The binder covers a patch of its target, a DUF3888 domain-containing protein from an unclassified Paenibacillus, made up of the end of a helix, the loop after it and a neighbouring strand. The patch offers aromatic rings, aliphatic side chains and exposed backbone.

Target sequence: MKKKISVVILLSSLLLSPTISADPNDKELLCKEALLTALGPTISNAVNGYYGFPQQYGLYDAEVIKIERERNGAFLFNVTVRVKTFTGPHNPPYGIETMTIAIDSAFPMVIDYKHQDEK

Starting minibinder, 66 residues: MIEVEEFEEDGYKIVLIKVKKPLSIKKPLAEELIQELLKKGYQMMRLELKEEGDTVTNYNYFRKRL

Structure prediction before any mutation:
Amino acid sequence: MKKKISVVILLSSLLLSPTISADPNDKELLCKEALLTALGPTISNAVNGYYGFPQQYGLYDAEVIKIERERNGAFLFNVTVRVKTFTGPHNPPYGIETMTIAIDSAFPMVIDYKHQDEK
Amino acid sequence: MIEVEEFEEDGYKIVLIKVKKPLSIKKPLAEELIQELLKKGYQMMRLELKEEGDTVTNYNYFRKRL
Repeated sequence: MKKKISVVILLSSLLLSPTISADPNDKELLCKEALLTALGPTISNAVNGYYGFPQQYGLYDAEVIKIERERNGAFLFNVTVRVKTFTGPHNPPYGIETMTIAIDSAFPMVIDYKHQDEK
Repeated sequence: MIEVEEFEEDGYKIVLIKVKKPLSIKKPLAEELIQELLKKGYQMMRLELKEEGDTVTNYNYFRKRL
């Protein structure tokens, strides 16, 4: 009797890659996506802290809403991001999580968080 | 169950929100307290999740400079 154990690796984020180079908007998009990637642990901690259990979100749904320098001449920034949360494989119900992340010489830290339900 | 601890460490005031609930409960239980801390100028610094059977305990640490 043969047992067939299939490990299905879901590549749900096949690379609808952003356009690269030649366009000034391409550089901005890459910078925002790199920033979101670097902030991944901070965003994940905030989402899980809000929900009280492991909750998922996708970086390809994430947006950088605003980047502000905290004060002139400082390398201190407040970044506002928005992500869509889900349970299971990208199915409703979705949450919309908007947070402001303070970036300075230490770990990035969330200083504001707003949840909204998406219908 | 929601418990709150406060202490000071390294020039910060630390607030720990501990939420223990069944995994089956899929909604936030400490939203108002989290919002109150953020409004008071605390930052969400780290989270620790511990699952034991069908229960999850969420250790959510907030800090504010003294």

All structures and binding outcomes here are computed, not measured. Every mutation is in the binder, and each variant is compared with the baseline, the best design so far.

## Variant 1: positions 26 and 44

Q: With glutamine in place of Lys26 and glutamate in place of Met44, is this a better binder than the baseline?

A: No, it is predicted to be far poorer. In the baseline, Lys26 reaches from a loop to target Phe53. Met44, on strand 3, rests against target Ala46 and Val110 and pairs its backbone with the latter. Burying a charge there may be costly, but the variant cannot be placed reliably, and neither mutation is isolated. Both are dropped.

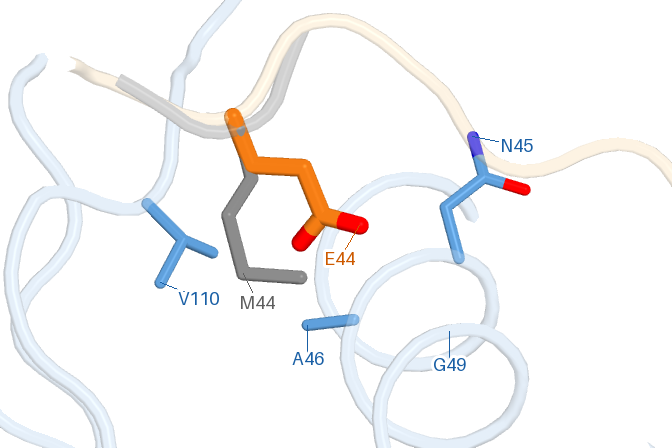
Glutamate in place of Met44, overlaid on the baseline pose, with the old side chain gray, the new one orange and target Asn45, Ala46, Gly49 and Val110 blue. In every panel, a dashed line is a polar contact in that particular model; the discussion ignores those that don't recur across predictions.

## Variant 2: positions 21, 26 and 49

Q: How does the binder fare with tyrosine in place of Lys21, aspartate in place of Lys26 and valine in place of Leu49?

A: It fares far worse in the prediction, so the baseline stays. Lys21, on strand 2, hydrogen-bonds to the backbone of target Tyr51 and touches target Gly52. Lys26 and Leu49 both meet target Phe53, with Leu49 also covering target Pro54. The shorter aspartate and valine may fail to reach this loop, though the new contacts are uncertain.

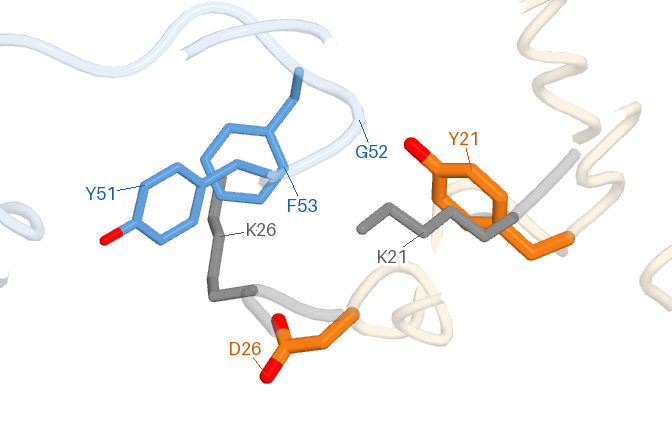
Tyrosine in place of Lys21 and aspartate in place of Lys26, beside target Tyr51, Gly52 and Phe53.

## Variant 3: positions 26 and 63

Q: What are glycine in place of Lys26 and isoleucine in place of Arg63 likely to do to binding?

A: They are predicted to diminish it and are not kept. Glycine removes the side chain that lies against target Phe53, and isoleucine is shorter than the arginine that reaches from strand 4 to target Met109. Lost packing is plausible, but no dependable complex emerges to confirm it.

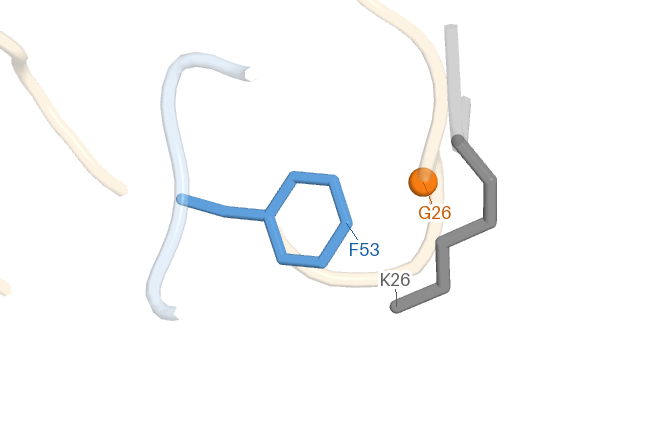
Glycine in place of Lys26, beside target Phe53.

## Variant 4: positions 44 and 47

Q: Do prolines in place of Met44 and Leu47 hurt or help binding?

A: They are predicted to hurt and are dropped. Both sit on strand 3, where Leu47 covers target Asn48 and Gly49, and Met44 pairs with target Val110. Proline lacks an amide hydrogen and restricts the backbone, so it may disrupt the strand. How this variant docks is unresolved.

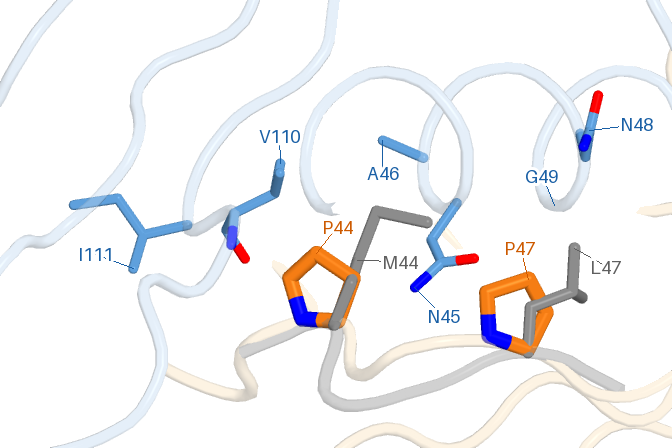
Prolines in place of Met44 and Leu47, overlaid on the baseline pose near target Ala46, Asn48, Gly49 and Val110.

## Variant 5: positions 44, 47 and 63

Q: Is the binder better with valine in place of Met44, methionine in place of Leu47 and threonine in place of Arg63?

A: No, its computed binding is far poorer, and the starting design remains the baseline. The original residues cover target Ala46, Asn48, Gly49, Met109 and Val110. Valine and threonine suit strands but may be too short here. Without a trustworthy placement, the cause stays open.

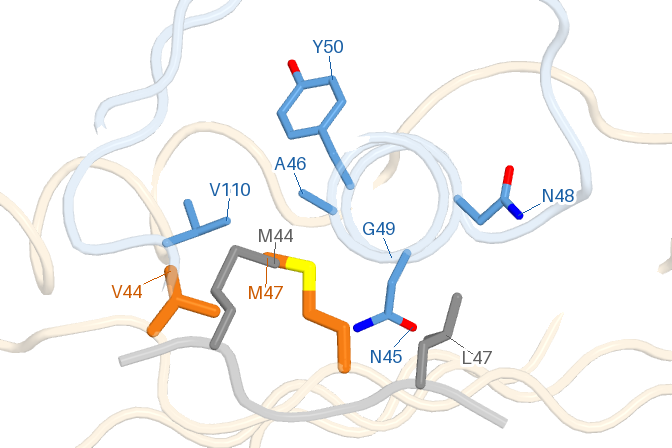
Methionine in place of Leu47 and valine in place of Met44, near target Ala46, Asn48, Gly49 and Val110.

## Variant 6: position 58

Q: How does the variant with serine in place of Asn58 fare?

A: It is predicted to fare far better and becomes the baseline. Asn58, on strand 4, hydrogen-bonds to the backbone of target Gly49 and touches target Gly52. Serine keeps only the latter contact, while binder Val56 gains one with target Phe53. A smaller side chain may let the strand settle against these glycines, at least in this version of the binder.

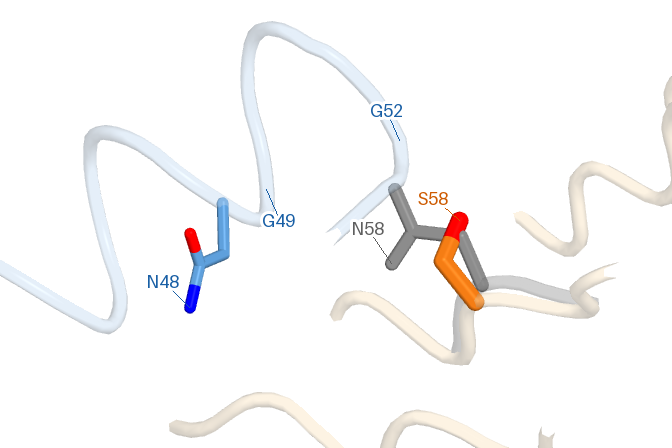
Serine in place of Asn58, near target Asn48, Gly49 and Gly52.

## Variant 7: positions 35 and 43

Q: What is the likely effect of isoleucine in place of Gln35 and tryptophan in place of Gln43?

A: Binding is expected to fall sharply, so neither is kept. Gln35, on the binder's helix, hydrogen-bonds to the backbone of target Tyr113, which isoleucine only grazes. Tryptophan retains target Met109 and Ile111 and adds target Ala102. Elsewhere, binder Lys26 leaves target Thr87, and binder Asn60 loses its hydrogen bond to target Gly49. The extra packing apparently cannot offset these losses.

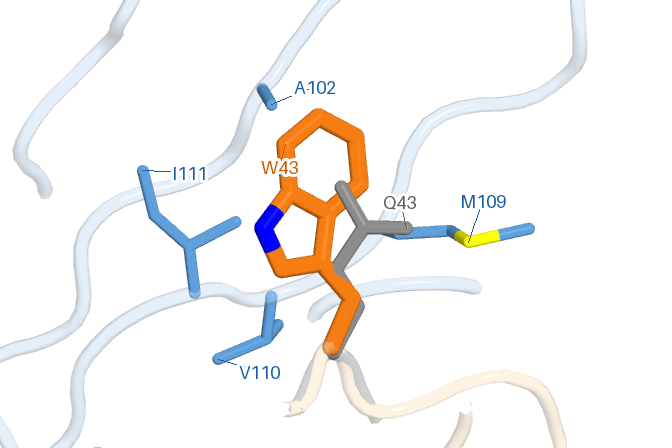
Tryptophan in place of Gln43, near target Ala102, Met109 and Ile111.

## Variant 8: position 26

Q: Does histidine in place of Lys26 hurt or help?

A: Neither, according to the prediction, so lysine stays. Both side chains lie against target Phe53 and Thr87, suggesting that a ring can supply the same packing as lysine's long chain.

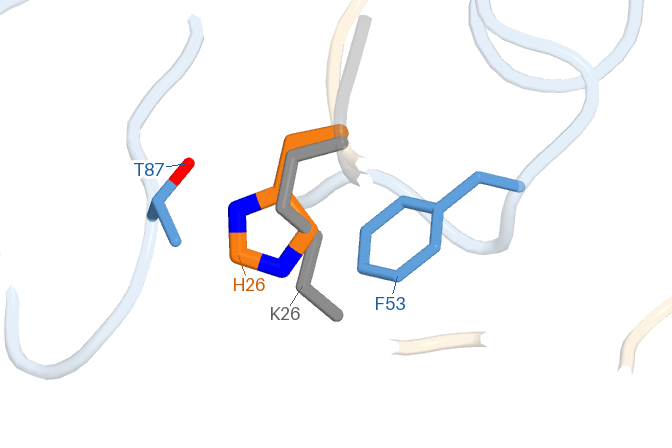
Histidine in place of Lys26, beside target Phe53 and Thr87.

## Variant 9: positions 47 and 55

Q: Do asparagine in place of Leu47 and isoleucine in place of Thr55 make a better binder?

A: Yes, it is predicted to be better, and both carry forward. Asn47 keeps leucine's contacts with target Asn45, Asn48 and Gly49 and adds a hydrogen bond from its own backbone to target Asn45. Binder Lys21 shifts from target Gly52 to Phe53. A polar residue may suit the target's asparagines, but Ile55 could also contribute by favoring strand 4's shape, although position 55 makes no lasting target contact in either design.

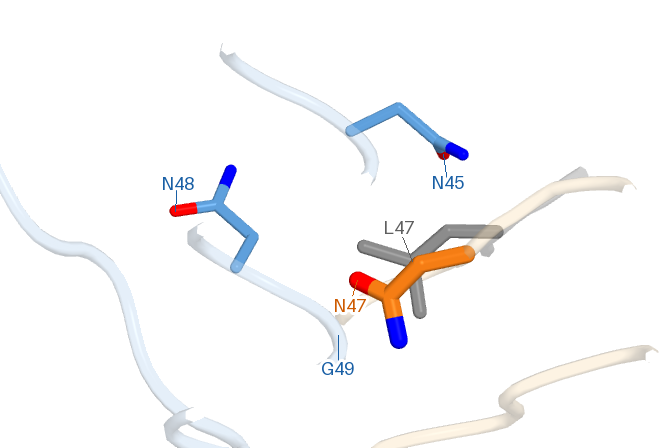
Asparagine in place of Leu47, near target Asn45, Asn48 and Gly49.

## Variant 10: positions 25, 28 and 31

Q: How does the binder fare with methionine in place of Ile25, isoleucine in place of Pro28 and valine in place of Glu31?

A: It fares about equally in the model, and the baseline stands. Position 25 still just brushes target Phe53. Ile28 keeps target Tyr50 and Tyr51 and adds target His115. Val31 touches target Tyr50 without glutamate's hydrogen bond, and binder Lys21 loses its bond to target Tyr51. Added packing may balance the lost bonds.

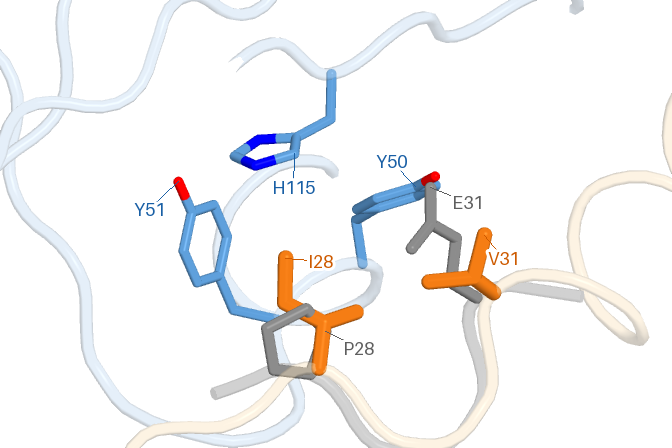
Isoleucine in place of Pro28 and valine in place of Glu31, near target Tyr50, Tyr51 and His115.

## Variant 11: position 28

Q: What is alanine in place of Pro28 likely to do to binding?

A: Little or nothing is predicted, and proline stays. In this loop, proline touches target Tyr50 and Tyr51, while alanine reaches only the first. The second contact therefore seems dispensable.

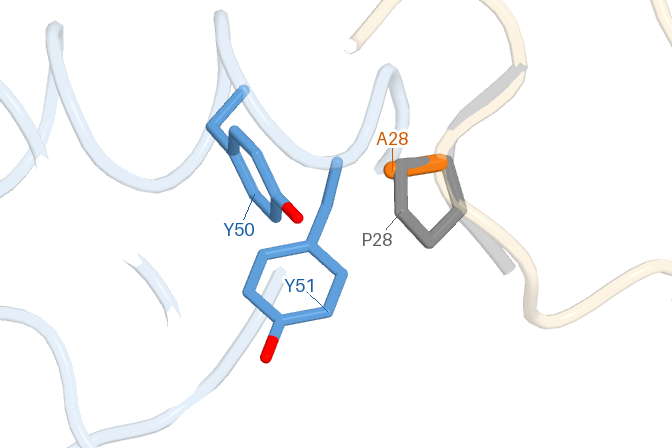
Alanine in place of Pro28, beside target Tyr50 and Tyr51.

## Variant 12: position 27

Q: Does glutamate in place of Lys27 hurt or help?

A: Neither: modelled binding is about the same, so it is not adopted. Lysine skims target Tyr51 and Phe53, and glutamate only the tyrosine, while binder Lys21 moves from target Phe53 to Gly52. This loop position is probably too peripheral for its charge to matter.

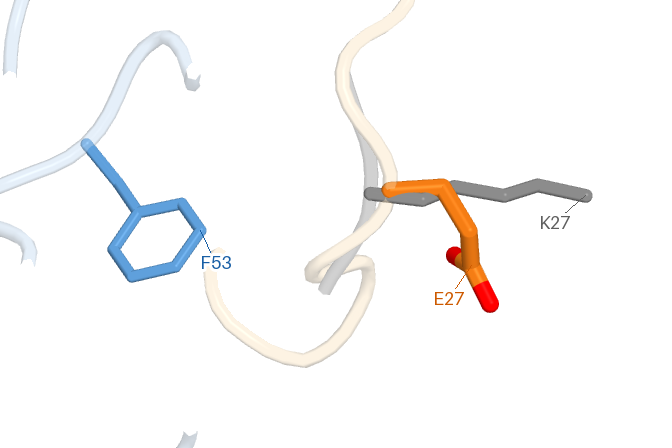
Glutamate in place of Lys27, near target Phe53.

## Variant 13: positions 21 and 58

Q: Is the version with glutamine in place of Lys21 and asparagine in place of Ser58 a better binder?

A: No, the two are predicted to be on par, and the baseline holds. Gln21 loses the hydrogen bond to target Tyr51 and only brushes target Gly52 and Phe53, while binder Lys26 leaves target Thr87. Asn58 touches target Gly52, as serine does. The contacts do not explain why undoing variant 6 shows no net cost; serine's advantage may depend on its surroundings.

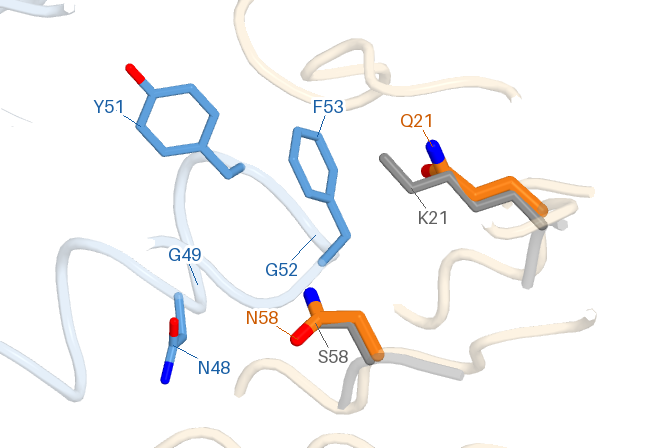
Glutamine in place of Lys21 and asparagine in place of Ser58, near target Gly49, Tyr51, Gly52 and Phe53.

## Variant 14: positions 38, 44 and 46

Q: How does the binder fare with tryptophan in place of Leu38, tyrosine in place of Met44 and asparagine in place of Arg46?

A: It is predicted to fare far worse, and all three are dropped. Leu38, on the helix, nestles against target Ile111, Asp112 and Tyr113, and Met44 against target Ala46, Val110 and Tyr113. Arg46 hardly reaches target Asn45. Two large rings may overcrowd this region, though no reliable docking shows it.

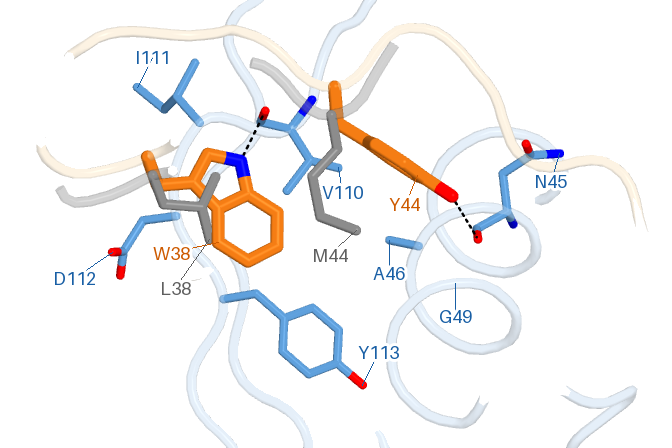
Tyrosine in place of Met44 and tryptophan in place of Leu38, near target Ala46, Val110, Ile111, Asp112 and Tyr113.

## Variant 15: positions 21, 43 and 46

Q: What are methionine in place of Lys21, arginine in place of Gln43 and lysine in place of Arg46 likely to do?

A: They are expected to enhance binding, and all three join the baseline. Met21 gives up the hydrogen bond to target Tyr51 but covers target Gly52 as well as Phe53. Arg43 keeps target Met109 and Ile111, and position 46 still grazes target Asn45. Binder Met44 and Met45 lose packing against target Val110 and Met109, respectively, and binder Asn47 loses its bond to target Asn45. Nonpolar cover for the target loop may help, but the contacts do not clearly explain the gain.

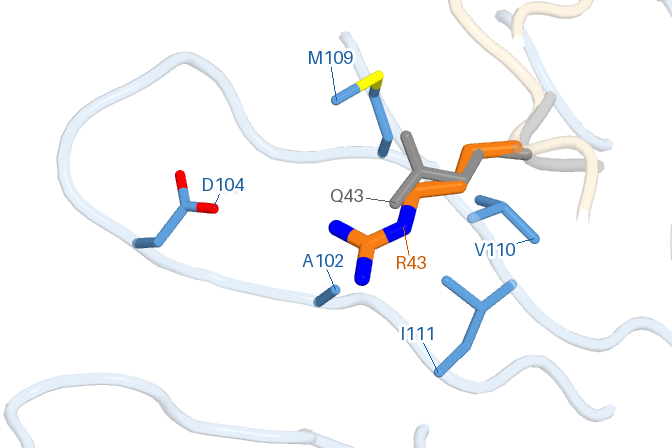
Arginine in place of Gln43, near target Ala102, Asp104, Met109 and Ile111.

## Variant 16: positions 21, 58 and 60

Q: Do lysine in place of Met21, leucine in place of Ser58 and arginine in place of Asn60 hurt or help?

A: They are predicted to hurt greatly and are not kept. Lys21 loses target Phe53 but bonds to the backbone of target Gly52. Position 58 moves from target Gly52 to Gly49, where Arg60 preserves asparagine's packing and hydrogen bond. Binder Glu31 loses its bond to target Tyr50. Binder Asn47 trades packing against target Asn45 and Asn48 for hydrogen bonding to the former, and binder Met44 regains packing against target Val110. Extra bulk over the glycines may shift the interface.

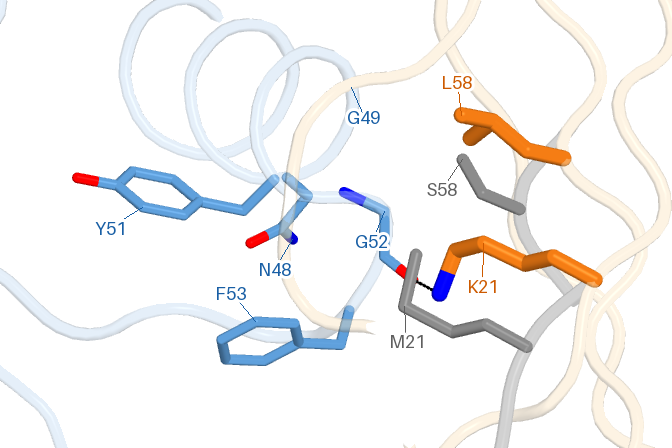
Lysine in place of Met21 and leucine in place of Ser58, near target Gly49, Gly52 and Phe53.

## What the predictions favor

The best design is variant 15, predicted to bind far better than the start. Its changed residues are Met21, Arg43, Lys46, Asn47, Ile55 and Ser58.

Final sequence: MIEVEEFEEDGYKIVLIKVKMPLSIKKPLAEELIQELLKKGYRMMKNELKEEGDIVTSYNYFRKRL

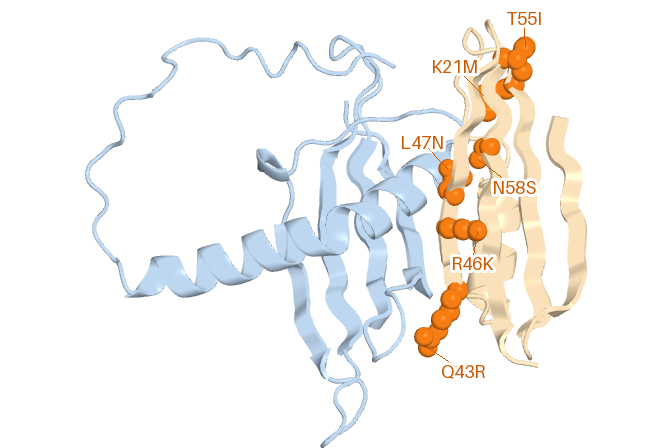
The final complex, with the target pale blue, the binder pale orange and side chains that differ from the start as orange spheres.

Along the target strand from Met109 to Tyr113, the predictions favor flexible nonpolar side chains, as in binder Leu38 and Met44, with the backbone pairing at 44 intact. They also favor a hydrogen-bonding residue at binder position 35 and long polar side chains at 43 and 63. Variants with charge, proline, valine or a large ring at 44 all do worse, though always alongside other mutations.

Over the target's helix end and glycines, they favor compact polar residues: binder Asn47, Ser58 and Asn60. Serine is the only gain isolated by a single mutation, and even that may depend on context. Bulk at 58 and 60 together is best avoided.

Around target Phe53, they favor side chains with packing surface: binder Met21, Leu49, Val56 and lysine or histidine at 26. Binder positions 25, 27, 28 and 31 accept the replacements tried with little change in predicted binding.